# Substitutions in a minibinder against an Archangiaceae HEPN domain protein

The starting design is a 72-residue minibinder that lays two helices against a HEPN domain-containing protein from Archangiaceae. Nothing is measured in a laboratory: all structures and outcomes are computed.

Target: MTARVGTREPMSEVGASNEGGGRGRAMERKAWENLAAARVFLDVEEPCPNAAASRAYYAAYHACWHAMNEAGIPTPEVRSGVYYFLHDPLPQDALEAGVLDRQASEVLDWLVDLRVAADYVVDDLTVELVKEALEMATSFVRRLLGEEPTW

Starting design: SDEFKDAIPYREAVQRTFRKLVERLDELEEAEDRGASDEEIERAAEAAAEQGKKFLKAIEEYFSVLRKAIKQ

Modelled complex:
Amino acid sequence: MTARVGTREPMSEVGASNEGGGRGRAMERKAWENLAAARVFLDVEEPCPNAAASRAYYAAYHACWHAMNEAGIPTPEVRSGVYYFLHDPLPQDALEAGVLDRQASEVLDWLVDLRVAADYVVDDLTVELVKEALEMATSFVRRLLGEEPTW
Amino acid sequence: SDEFKDAIPYREAVQRTFRKLVERLDELEEAEDRGASDEEIERAAEAAAEQGKKFLKAIEEYFSVLRKAIKQ
């Protein structure tokens, strides 16, 4: 959330604003784009399971951001790099807000864990494990956003 | 429900094994930064790799519990 939203630009960015519908639609599109990317990373001749795990996580993350935004709930600040511990506030915040049920919040926590492994473990994730992650992320996104649009 | 309550110690194990992985990675980075011997760097790298396997195992065990709970 930035102060830009509070700055009054009366209609100066009509059609370009990300407030509400615009930002929500962008996040929804990103969720589906990340799922498609994860599938590609697993379907190529030499699969890229670490990249696919990241894409699966980001798909679920963007879907959750979209759902929080649709509910008018401020999304938490995301920290990366120095503060990337396995304590991402989004799954718990979304659970407390009623945006996610307990099952969905646990799935998102697990996807975070797997994405962190993709970044920090020397050995590649197995294709088999990441296929599970993609399955979970697809179900997660579908529960929040409905059916995948035709591109 | 009770099945997700059962997942708590598994998620804690994921967090614990990750903290240990960070420690091993920090030790490796420190050894590299100070120009330690090839042997010391290799030992630190092997320790990080072993801890990475423990972290992944914890993630897989957490997933196994989640999968059962989701299946009902």

The binder's helix 2 runs across target W110, surrounding it with I59, Y62, F63 and L66. Helix 1 reaches target D109, D113 and Y120, and the N-terminal loop rests on target R102. Each mutant is built on and compared with the working design, the best so far. Substituted residues always belong to the binder, and their partners to the target.

## L21->V, G52->L, E60->Y, I70->H

L21 packs on target Y120 and I70 on Q103 and M136, while G52 grazes V121 and E60 grazes L129. Computed binding falls sharply. No reliable pose emerges, so the cause cannot be located.

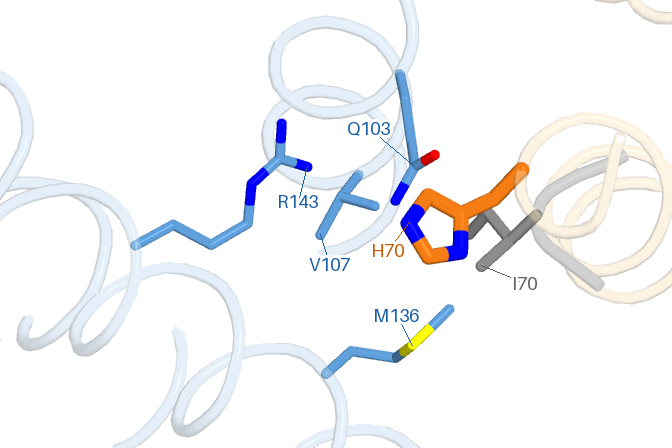
I70->H, overlaid on the earlier pose near Q103 and M136, with the old side chain gray, the new one orange and target residues blue. Each close-up shows one of several predicted models, with close polar atoms joined by dashes; only those that persist from model to model count as bonds in the text.

## L56->M, L66->F

L56 touches target V121 and L125, and L66 touches E106 and W110. The pair is expected to hurt badly. M56 keeps the same partners, but F66 leaves W110 for V107 and M136, and binder I59 also loses W110. The larger ring may disturb packing around the tryptophan.

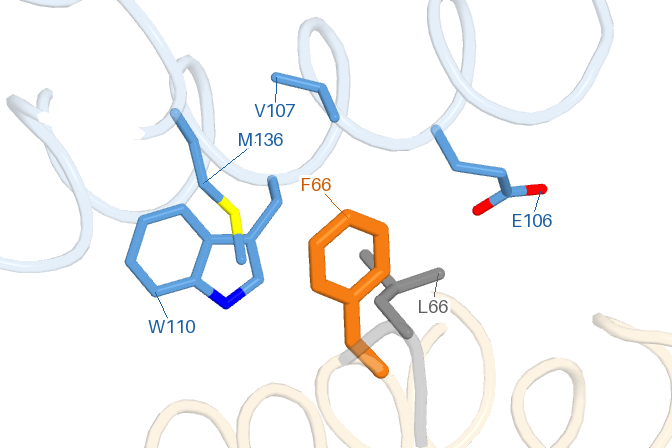
L66->F with target E106, V107, W110 and M136.

## E60->I, F63->L

E60 only brushes target L129, while F63 lies against W110, E132 and M136. Computed binding goes up, and this mutant becomes the working design. L63 retains those partners, I60 packs on L129, and binder R67 gains E135 and M136. Isoleucine plausibly suits a leucine neighbor better than glutamate does, though either substitution could be responsible.

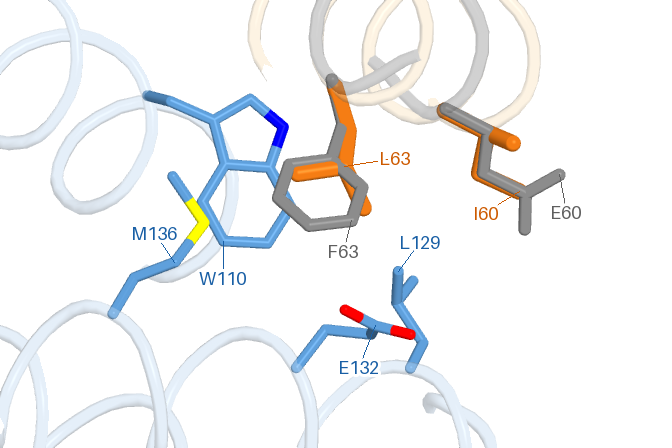
F63->L and E60->I with target W110, L129, E132 and M136.

## V14->H, G52->I, Y62->S

V14 rests on target D113, G52 skims V121, and Y62 packs on W110 and hydrogen-bonds to E106. A large drop in computed binding follows, with no dependable pose. Both mutants that enlarge G52 lose their pose, possibly through crowding, but neither isolates it.

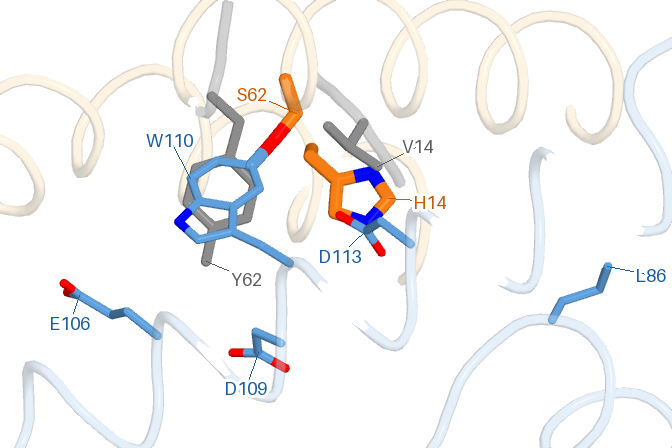
Y62->S and V14->H with target E106, W110 and D113.

## R11->S, Y62->I

R11 forms salt bridges with target D109 and D113, and Y62 contacts E106 and W110. These substitutions are expected to hurt severely. The pose is uncertain, but neither new side chain can pair with the acidic residues as its predecessor does.

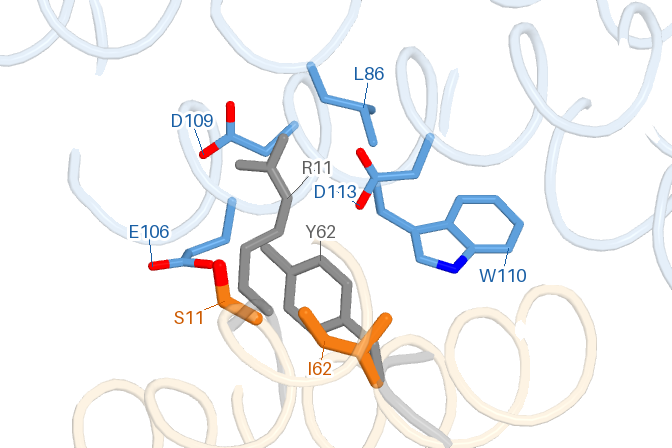
R11->S and Y62->I, overlaid on the earlier pose near target E106, D109, W110 and D113.

## R11->K, I59->V, Y62->W, R67->K

R11 bridges target D109 and D113; I59 touches W110, D113 and L114; Y62 meets E106 and W110; and R67 reaches E132, E135 and M136. Computed binding goes down. K11 trades D113 for E106, V59 loses D113, W62 lacks the E106 hydrogen bond, and K67 keeps only E132. These small losses may add up.

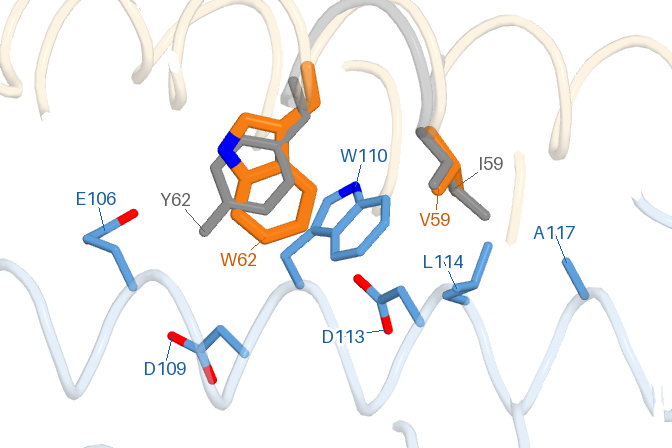
I59->V and Y62->W with target E106, D109, W110, D113 and L114.

## L63->I, L66->Q

Both leucines cover target W110, with L63 also touching E132 and M136 and L66 touching E106. Computed binding plunges, and the binder has no settled placement. Branching near the backbone at 63 or polarity at 66 may spoil the hydrophobic fit.

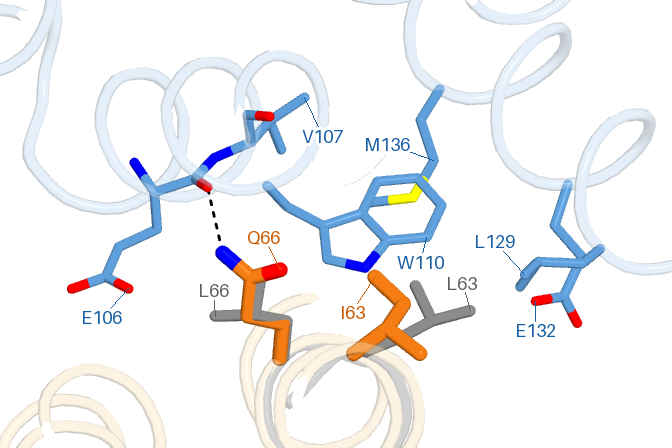
L63->I and L66->Q with target E106, W110, E132 and M136.

## S1->G, K53->E, L63->D, R67->E

S1 barely reaches target R102, as does K53 with D123. L63 sits on W110, E132 and M136, and R67 pairs with E132 and E135. The set is expected to hurt greatly. No trustworthy pose results, but the new acids would face an already acidic surface, making repulsion likely.

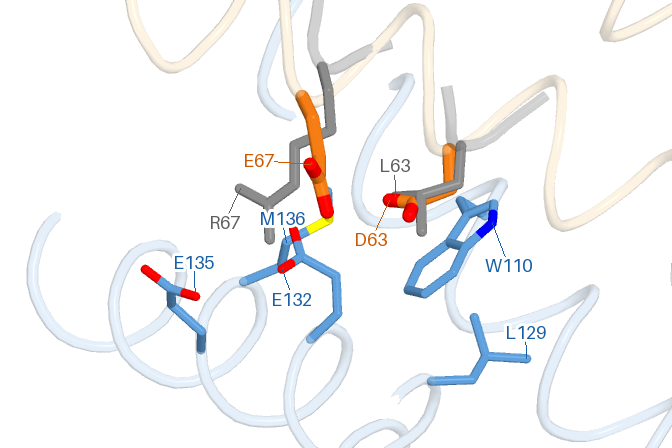
L63->D and R67->E with target W110, E132, E135 and M136.

## F55->V, Y62->N, R67->I

F55 spans target L86, V116, A117 and V121, Y62 contacts E106 and W110, and R67 bridges E132 and E135. Computed binding declines. V55 retains only V121, N62 only W110, and I67 hardly meets E132. The shorter side chains apparently sacrifice both packing and polar bonds.

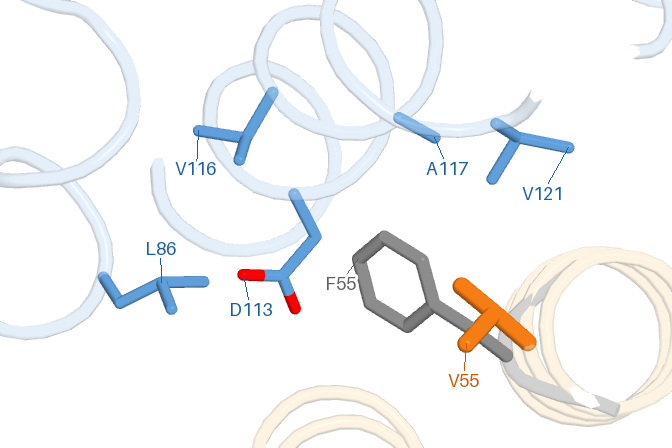
F55->V with target L86, V116, A117 and V121.

## R11->K, D26->P

R11 pairs with target D109 and D113, whereas D26 has no lasting partner. This combination is expected to hurt. K11 again shifts from D113 to E106. P26 makes no steady contact, but proline may distort helix 1, so lysine cannot be blamed alone.

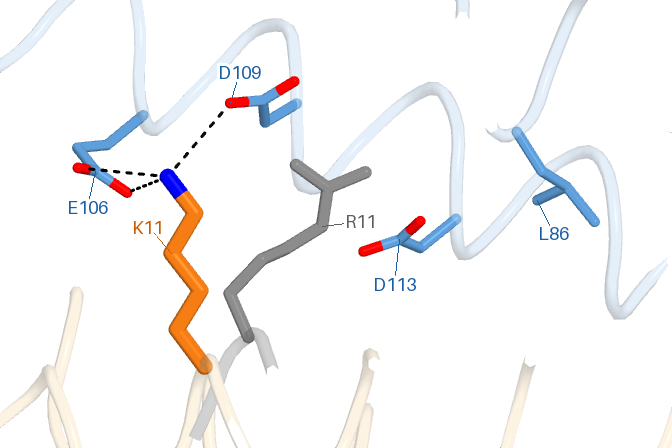
R11->K with target E106, D109 and D113.

## S1->D, L63->M, R67->H, I70->Y

S1 grazes target R102, L63 touches W110, E132 and M136, R67 bridges E132 and E135, and I70 rests on Q103. Computed binding goes far down. Y70 adds V107, S139 and R143, but D1 has no steady partner, M63 loses M136, and H67 only hydrogen-bonds to E132. Gains at the edge seemingly cannot offset losses nearer the center.

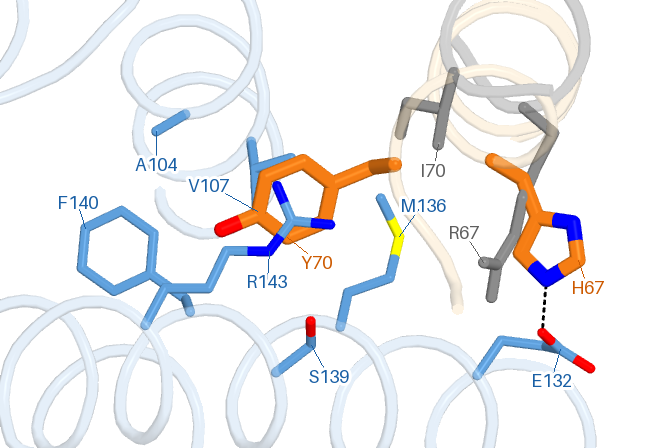
I70->Y and R67->H with target V107, E132, S139 and R143.

## R11->F, L25->K, L63->Q

R11 bridges target D109 and D113, L25 brushes Y120, and L63 packs on W110, E132 and M136. The mutant is expected to hurt substantially. K25 hydrogen-bonds to the Y120 backbone, but F11 forms no salt bridge and Q63 keeps only W110. Lost charge pairing and thinner packing probably dominate.

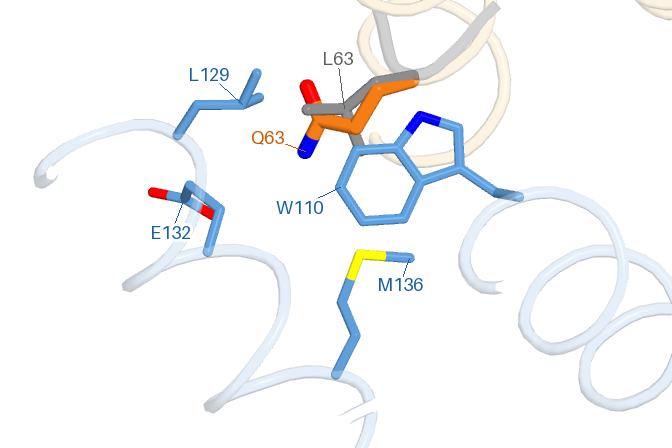
L63->Q with target W110, E132 and M136.

## V14->N, F55->L

V14 lies on target D113, and F55 covers L86, V116, A117 and V121. Computed binding drops steeply. N14 still touches D113, but L55 only skims V116 and V121, and binder L56 loses L125. As with valine, a smaller residue at 55 seems to underfill this hydrophobic patch.

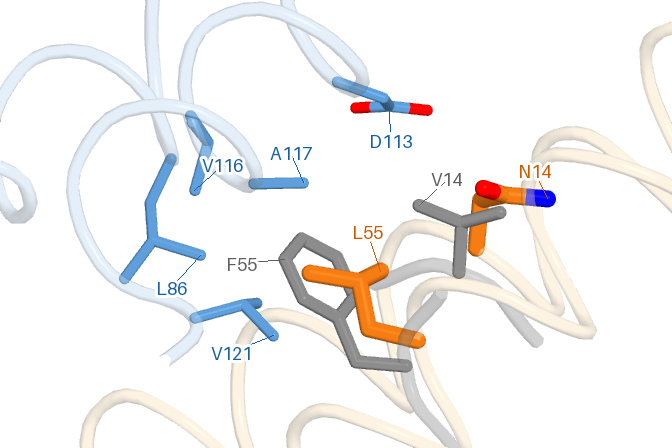
F55->L and V14->N with target L86, D113, V116 and V121.

## K5->D, V14->T, R67->K

K5 has no steady partner, V14 touches target D113, and R67 meets E132, E135 and M136. The substitutions are expected to help and are carried into the working design. D5 forms a salt bridge with R102, T14 hydrogen-bonds to D113, and K67 keeps the E132 bridge. The new polar pairings are a plausible cause, although none is tested alone.

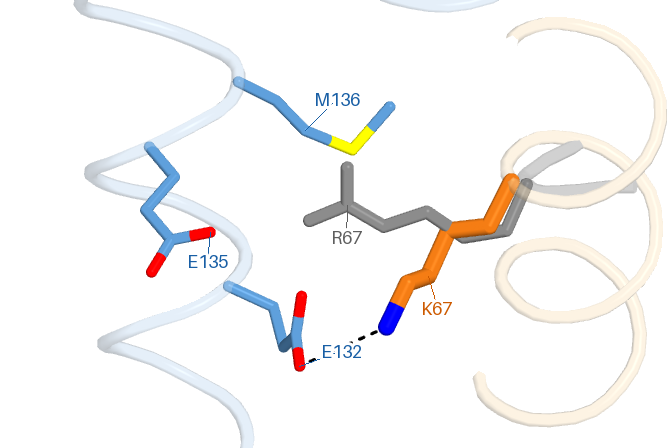
R67->K with target E132, E135 and M136.

## F18->L, L21->F, K53->R, Y62->R

F18 packs on target V82, L86 and V116, L21 touches Y120, K53 grazes D123, and Y62 contacts E106 and W110. Computed binding rises, making this the working design. R62 bridges E106, D109 and D113 while staying on W110, R53 bridges D123, and F21 adds V121. L18 keeps only L86, and T14 loses its hydrogen bond. Unlike earlier replacements at 62, arginine offers both a long packing surface and positive charge, which may explain part of the gain.

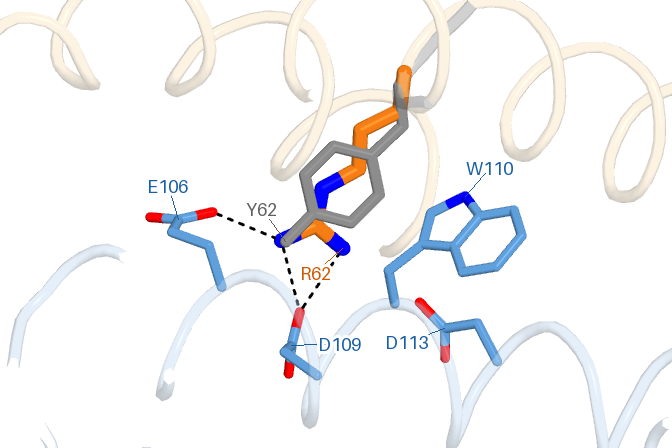
Y62->R with target E106, D109, W110 and D113.

## D2->M, L66->Y

D2 forms a salt bridge with target R102, and L66 packs on E106 and W110. Computed binding falls a long way. Y66 keeps its partners and hydrogen-bonds to E106, but M2 loses R102 and binder R11 switches from D109 to E106. The lost bridge, or bulk at 66, may be responsible.

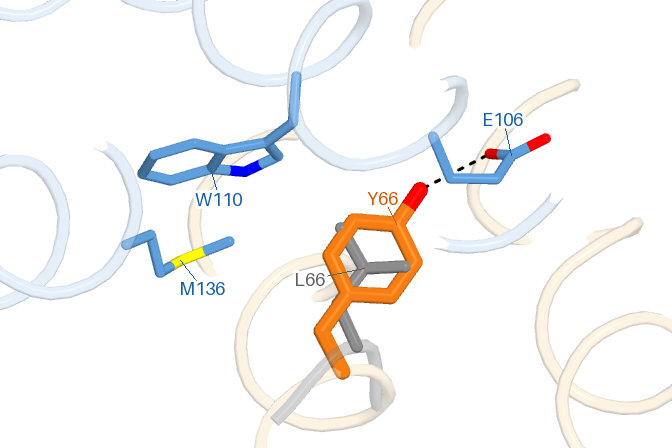
L66->Y with target E106 and W110.

## R11->E, F21->I, F55->Y, L56->M

R11 bridges target D109, F21 covers Y120 and V121, F55 touches D113, V116 and A117, and L56 meets L125. Together the changes are expected to hurt. Y55 hydrogen-bonds to D113, and both it and M56 reach V121. However, I21 loses steady contact, binder R53 loses D123, and E11 sits near E106 and D109, where repulsion probably offsets the gains.

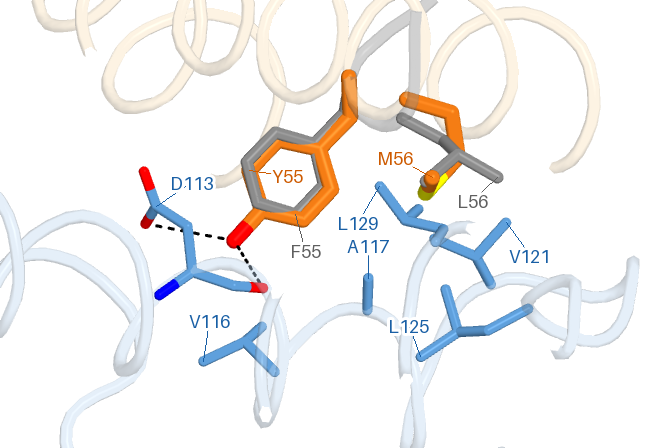
F55->Y and L56->M with target D113, V116, V121 and L125.

## The best design and what the target favors

The best design carries K5->D, V14->T, F18->L, L21->F, K53->R, E60->I, Y62->R, F63->L and R67->K. Its computed binding is far above the start, and its interface is predicted with confidence.

Final design: SDEFDDAIPYREATQRTLRKFVERLDELEEAEDRGASDEEIERAAEAAAEQGRKFLKAIIERLSVLKKAIKQ

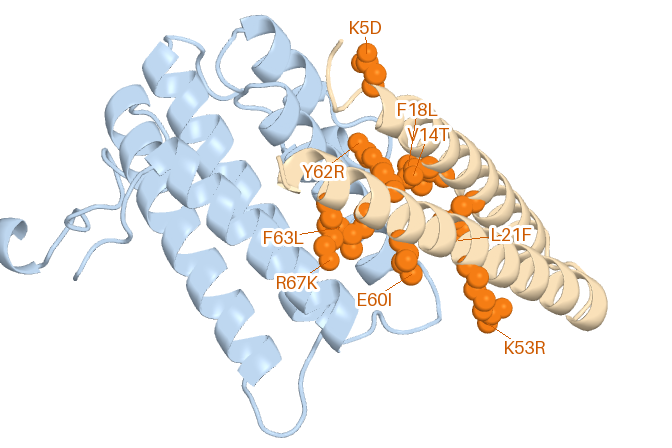
The final complex, with the target pale blue, the binder pale orange and side chains that differ from the start as orange spheres.

The predictions favor a hydrophobic center, with binder I59, L63 and L66 around target W110 and I60 on L129. They also favor aromatic rings at binder 55, over target V116 and A117, and at 21, over Y120 and V121. Complementary charges surround these patches: binder R11 and R62 face the acidic E106, D109 and D113, R53 faces D123, K67 faces E132, and D2 and D5 face R102.

The predictions disfavor mutants that enlarge G52, shrink F55, make 63 polar, replace L66 with an aromatic or polar residue, or remove positive charge at 11 or 67. Because every mutant combines substitutions, these preferences remain inferences.